The starting design is a nanobody that sits against the β-strands of its target, a DNA/RNA non-specific endonuclease from Streptomyces. All structures and outcomes here are computed predictions, untested by experiment.

Target sequence: MTRFGTGVNDCRATGAVAHIDQYELRPWRLNPKWAPAGFERLPVGNRAALHLIGNQMGGDNGTLRNFVAGYQTPANSPDMRGLENDITKAVKSGETISLGVLPVYKGADPAIPAEIIMYAVGNKGYRLDCTVYNRAVGGYSCSQRSSGGKLSVP

Starting nanobody, numbered sequentially rather than by an antibody scheme: QVQLVESGGALVQPGGSLRLSCAASGRITRIDLTRWYRQAPGKEREWVAYIFHDFGFTLYEDSVKGRFTISRDDARNTVYLQMNSLKPEDTAVYYCAATIQVGLQTDLYWGQGTQVTVSS

A model of the two together, with the target as the first chain:
């Protein structure tokens, strides 16, 4: 079950949460047709509408509330997609996952998030606490990624 | 400029209760996420509880589930951590961190920490 933030403040997504079990998974991914705020200001050869909750995890392609503008490579793929694949793998192995995804708007363009926080907790011990850097050089950092207990604080 | 201030840390006996507060002050458009962490002497900092404000969505570390409750008072820009059935292993400095929107910008803010000591 997926829930989105109460509004798109200044035409930008404010976050999403989802409760994901094996019945929420979908074998298909659908490409969005929506252009989130700030999309047109990203480089034409390297821009994407990033899902907050991926369609494969039950995310809605039909609302702008589920999308932020970002760099296709590497922020969307492989960086964010790799973390999403970790989550779906955990669900396929029997976890029920509570997932929160929060864009952080602290960059030069207030419509484009500089970072995307991803936080997940599974009922059988799965943990993910990562930040994806929404930039052309990419990167992400994780304080937890299914390794248990330990937390890095910046 | 936004500031976070934790309060409510104290010395308590095992089995006791405390309520910690994390108060945000300054120009705040909204608080998106508040997280509580703790760090015991000689140990790594660990997460305790998260609240996603817009959703009322809460997450707890297994060792505190059922004993600790995170809640909020949006009128006061304050998040609480109610800690019940305290144990000596809950002894730590407790920190709050919040993702806060100011105008169109969002950023992460940290408090200075509040000491909780559980001992007989």
């Amino acid at each position: 079950m997926t829930r989105f933030g109460t509004g798109v403040n200044d035409c930008r997504a404010t976050g999403a949460v989802a409760h994901i079990d094996q019945y929420e998974l979908r074998p298909w991914r659908l490409n969005p047709k929506w252009a989130p705020a700030g999309f047109e200001r990203l480089p034409v050869g390297n821009r994407a509408a990033l899902h907050l909750i991926g369609n494969q995890m039950g995310g809605d392609n039909g609302t702008l509330r589920n999308f932020v503008a970002g760099y296709q490579t590497p922020a969307n793929s492989p960086d964010m997609r790799g973390l999403e694949n970790d989550i779906t793998k955990a669900v396929k192995s029997g976890e029920t996952i509570s997932l929160g995804v929060l864009p952080v708007y602290k960059g030069a363009d207030p419509a484009i998030p500089a970072e995307i926080i991803m936080y997940a907790v599974g009922n059988k011990g799965y943990r993910l606490d990562c930040t994806v850097y929404n930039r052309a050089v990419g990167g992400y950092s994780c304080s937890q990624r299914s390794s248990g207990g330990k937390l890095s604080v910046p | 400029q936004v500031q976070l201030v934790e309060s409510g840390g104290a010395l308590v006996q095992p089995g006791g209760s405390l309520r910690l507060s994390c108060a945000a002050s300054g120009r705040i458009t909204r608080i998106d996420l508040t997280r509580w962490y703790r760090q015991a002497p000689g140990k790594e900092r660990e997460w305790v509880a998260y609240i996603f404000h817009d959703f009322g969505f809460t997450l707890y570390e297994d060792s505190v589930k059922g004993r600790f409750t995170i809640s909020r008072d949006d009128a006061r820009n304050t998040v609480y951590l109610q800690m019940n059935s305290l144990k000596p292993e809950d002894t730590a400095v407790y920190y709050c961190a919040a993702t806060i929107q100011v105008g169109l910008q969002t950023d992460l803010y940290w408090g200075q920490g509040t000491q909780v000591t559980v001992s007989s």

The binder's D32 and L33 in CDR1 and T99 in CDR3 gather around target L102. In CDR2, F52, F55 and F57 meet target V17, while Y50 joins framework W47 against target Y119. Binder residues 104 to 107 reach the target's R12 and the loop carrying Y105 and K106, and salt bridges form with target K106, R127 and D129. Each mutant is built on and compared with the reference, the best design so far.

Is the D54->R, L104->H mutant a stronger or weaker binder than the starting design?

Weaker, by prediction. Binder D54 in CDR2 hydrogen-bonds to target T6, and L104 in CDR3 rests on target D10 and P110 while its backbone bonds to target R12. The mutant cannot be placed reliably, and neither substitution can be blamed alone.

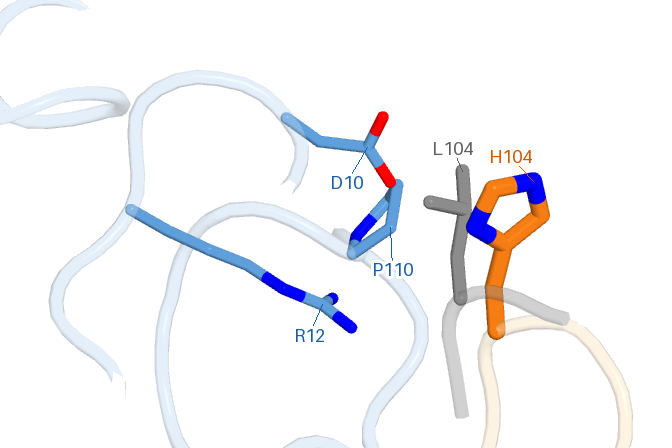
L104->H beside target D10, R12 and P110, with the old side chain gray, the new one orange and the target's residues blue. Here and below, any dashes link polar atoms that lie close in one sampled model; the text goes by what most predictions agree on, which may be fewer bonds.

Does Q105->R improve binding over the reference?

No, predicted binding is on a par, and the glutamine stays. Both residues lie against target K106, and arginine adds hydrogen bonds to the backbone of target K106 and G107. These may merely replace bonds to water.

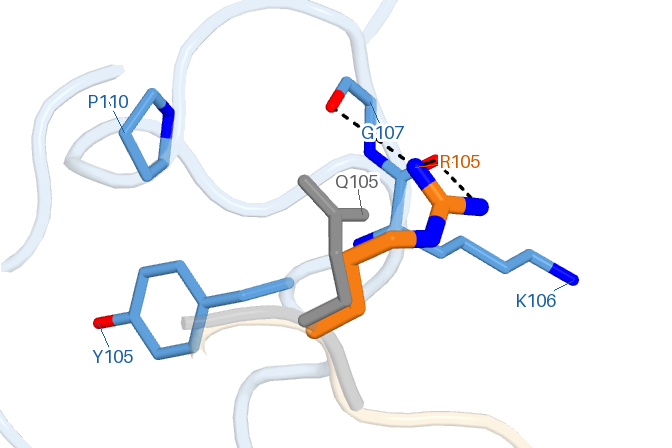
Q105->R near target K106 and G107.

Would the T106->F mutant outcompete the reference for the target?

No, it is expected to lose badly. Binder T106 pairs backbone to backbone with target Y105 and makes a further hydrogen bond to that backbone. The mutant has no dependable pose. Phenylalanine lacks threonine's hydroxyl, and its bulk may disrupt this close pairing.

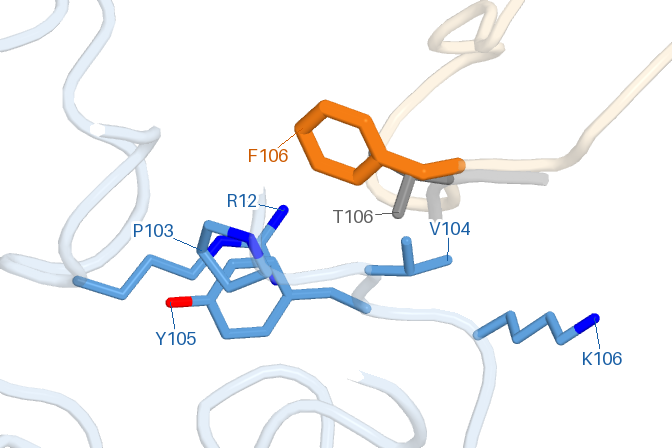
T106->F near target V104, Y105 and K106.

What is the binding outcome of L104->D with Q105->S?

Predicted binding is greatly impaired. The original CDR3 pair rests on target D10, P110 and K106, but where the mutant sits is uncertain. Aspartate would trade a hydrophobic contact for a like charge near target D10, a plausible cost, though the serine could contribute too.

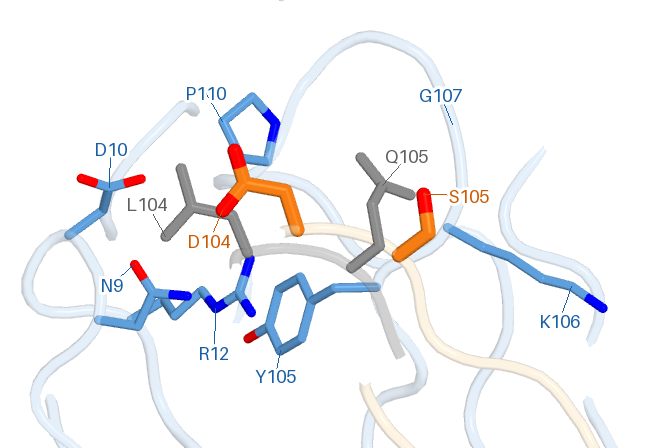
L104->D and Q105->S among target D10, R12, K106 and P110.

Which way does affinity move with F52->M?

Upward, in the model, and this mutant becomes the reference. The methionine in CDR2 keeps phenylalanine's contacts with target V17 and G100 and also reaches target L102. A flexible nonpolar chain may follow this surface better than a rigid ring.

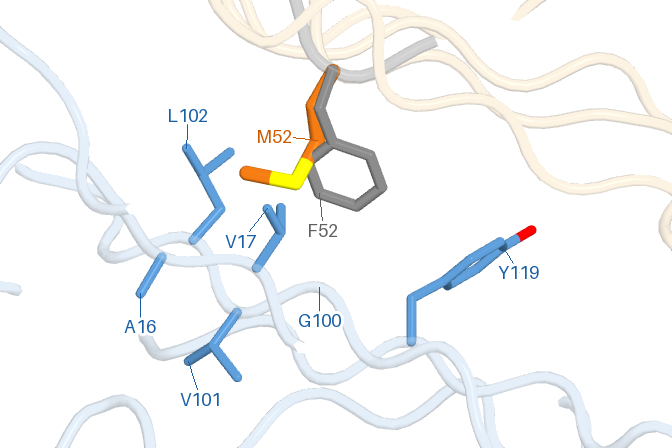
F52->M with target V17, G100 and L102.

Could T99->Y give the binder a tighter hold on the target?

Yes, a much tighter predicted hold, and Y99 joins M52 in the reference. Threonine touches target L102 and V104, and tyrosine extends this to target I117. Covering more of that hydrophobic patch seems to outweigh two losses: binder L33's contact with target I117 and binder D107's salt bridge to target K106.

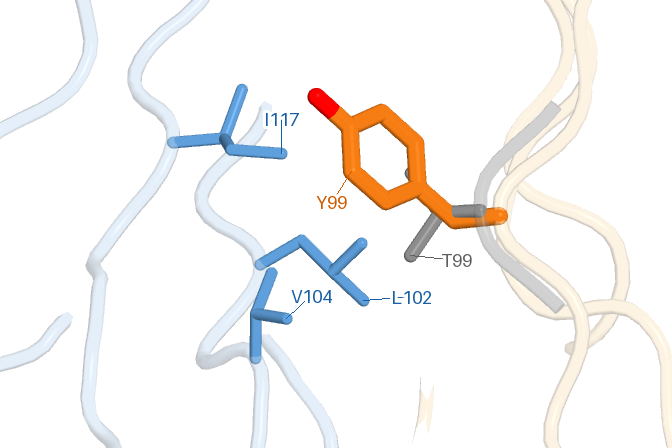
T99->Y with target L102, V104 and I117.

Does L33->W make a stronger or weaker binder than the reference?

A far weaker one is predicted. Leucine in CDR1 meets target L102, and tryptophan adds target I117 and Y119, while binder F57 loses touch with target G100. The added contacts do not explain the decline, though the large ring may crowd its neighbours.

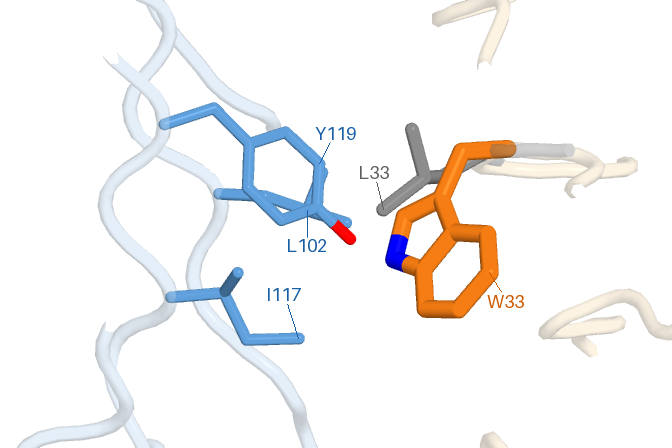
L33->W beside target L102, I117 and Y119.

Compared with the reference, does the Y99->A mutant bind better?

No, computed binding declines. Alanine only grazes target L102, where tyrosine spans target L102, V104 and I117. This supports the idea that covering the patch matters.

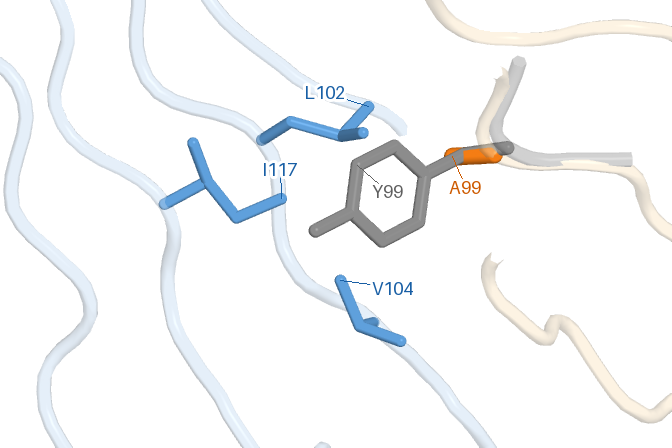
Y99->A facing target L102, V104 and I117.

Would the R35->N mutant win the target from the reference?

Plausibly not; they look evenly matched in the model, and R35 stays. Arginine lies against target Y119 and forms a salt bridge with target D129, whereas asparagine hydrogen-bonds to Y119. Elsewhere, binder R30, L33 and D54 gain contacts with target N9, Y119 and T14 respectively, while binder W47 leaves Y119 and binder F55 loses a backbone bond to target R3. These exchanges may cancel out.

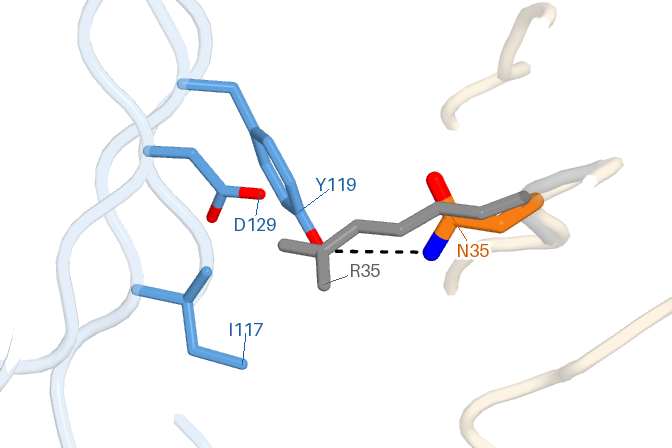
R35->N near target Y119 and D129.

How does binding fare with Y99->K?

It is predicted to be severely impaired. Tyrosine's seat on target L102, V104 and I117 gives way to a complex that cannot be modelled with confidence. A charged amine is probably costly to bury against these nonpolar side chains.

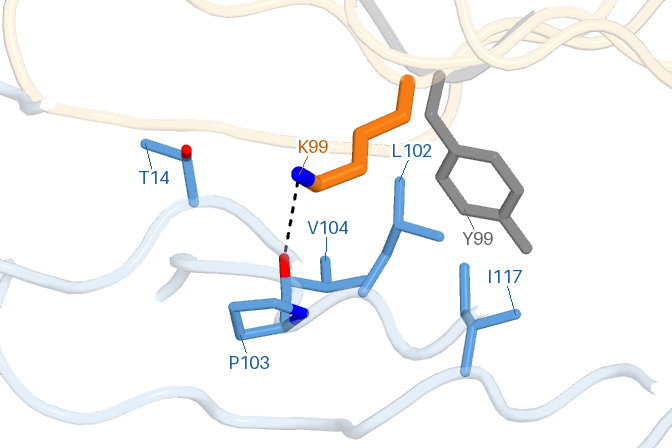
Y99->K near target L102, V104 and I117.

In which direction do D32->R and H53->S together move affinity?

Predicted affinity rises, and both substitutions enter the reference. Binder position 32 leans on target L102 before and after, while neither histidine nor serine at binder position 53 makes lasting contact. The contacts do not explain the gain, and neither substitution can take the credit alone.

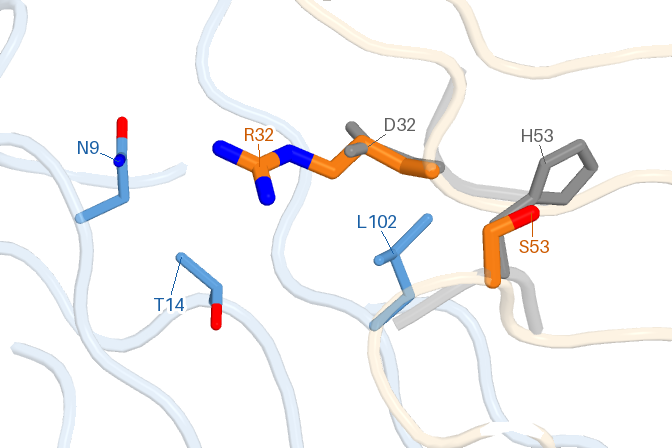
D32->R and H53->S with target N9, T14 and L102.

Might F57->T tighten the binder's hold?

No, the modelled hold is much looser. The phenylalanine in CDR2 covers target V17, S98 and L99, whereas threonine touches and hydrogen-bonds to target Y119. Binder R32, L33 and M52 gain contacts, but binder W47 loses target Y119 and V121. A small polar residue seems a poor exchange for the ring's broad packing.

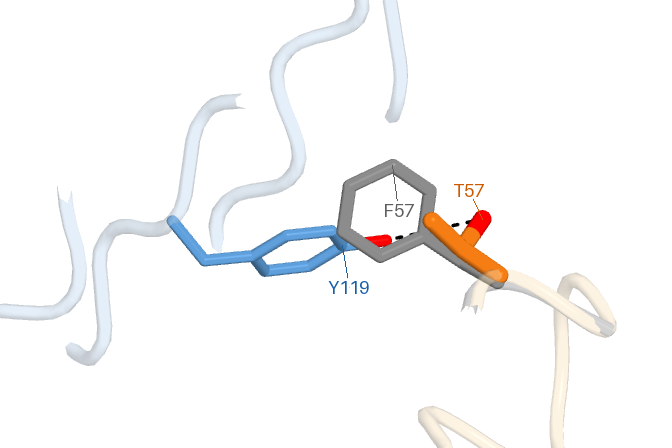
F57->T beside target Y119, with the old binder laid onto the new pose.

Is the Y50->V mutant stronger or weaker than the reference?

Much weaker, the model predicts. Valine, like tyrosine, touches target Y119, but the binder shifts. Its R32 and L33 pick up contacts while its W47 again parts from target Y119 and V121. The tyrosine ring may help seat the binder so that W47 can reach them.

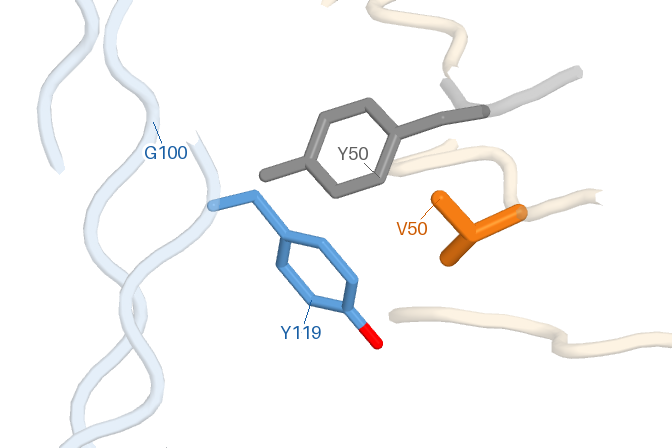
Y50->V with target G100 and Y119.

Is binding better with R32->G than in the reference?

No, predicted binding falls sharply. Arginine rests on target L102, and glycine keeps no stable contact. Binder W47 loses target Y119 and binder M52 loses target V17, although binder Y50 and D54 gain hydrogen bonds to target D129 and T14. Aspartate also reaches L102 from this position, so glycine may suffer from having no side chain, or from making CDR1 more flexible.

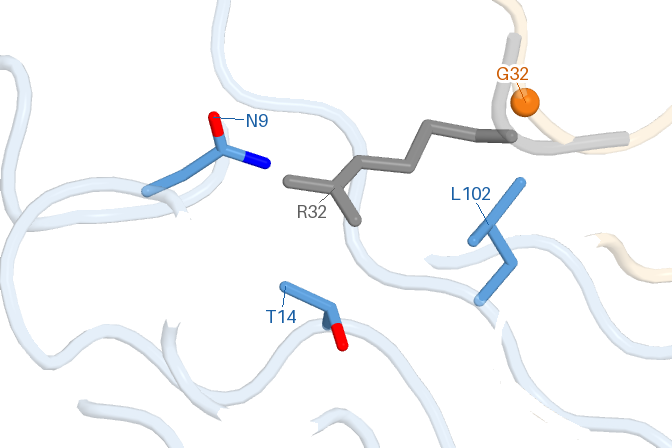
R32->G near target N9, T14 and L102.

Would the R30->Y mutant beat the reference to the target?

No, it is expected to lose by a wide margin. Neither residue at this CDR1 position touches the target consistently, so the contacts offer no explanation. An effect on the loop's shape is possible.

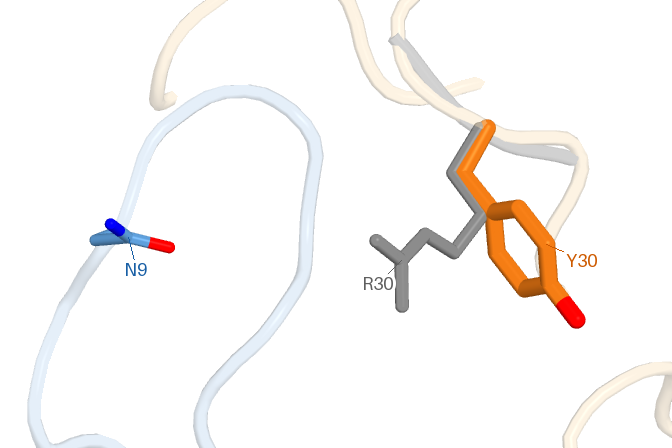
R30->Y near target N9.

Which design comes out best overall?

It carries F52->M, T99->Y, D32->R and H53->S, has a confidently modelled interface, and is predicted to bind far better than the start.

Its sequence: QVQLVESGGALVQPGGSLRLSCAASGRITRIRLTRWYRQAPGKEREWVAYIMSDFGFTLYEDSVKGRFTISRDDARNTVYLQMNSLKPEDTAVYYCAAYIQVGLQTDLYWGQGTQVTVSS

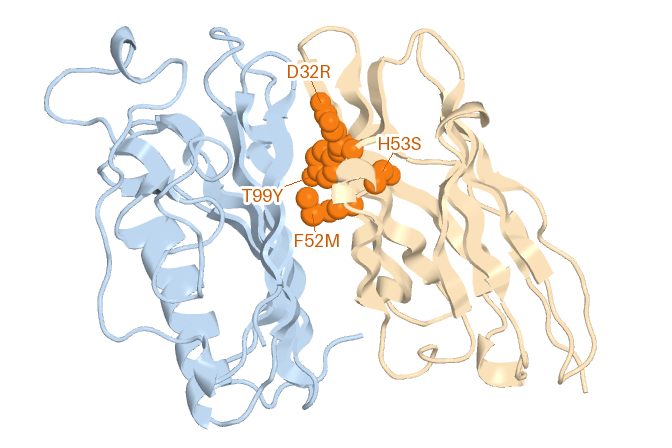
The whole final complex, with the target pale blue, the binder pale orange and the side chains that differ from the start as orange spheres.

What does this target want from a binder?

The predictions favor well-fitted hydrophobic cover of the target's strands: tyrosine at binder position 99 over target L102, V104 and I117, flexible methionine at binder 52 across target V17, G100 and L102, and aromatic rings at binder 50 and 57, with binder W47 against target Y119 and V121. They also favor keeping the binder's modestly sized L33, its R32 and S53 as a pair, and its L104 and T106, whose backbones bond to target R12 and Y105.

On the binder, they disfavor alanine or lysine at 99, small replacements at 50 and 57, bulky rings at 33 and 106, glycine at 32 and, for unclear reasons, tyrosine at 30. Extra hydrogen bonds from position 105 bring no clear predicted gain, and the salt bridge from 35 appears replaceable, so fit seems to matter more than simply adding contacts.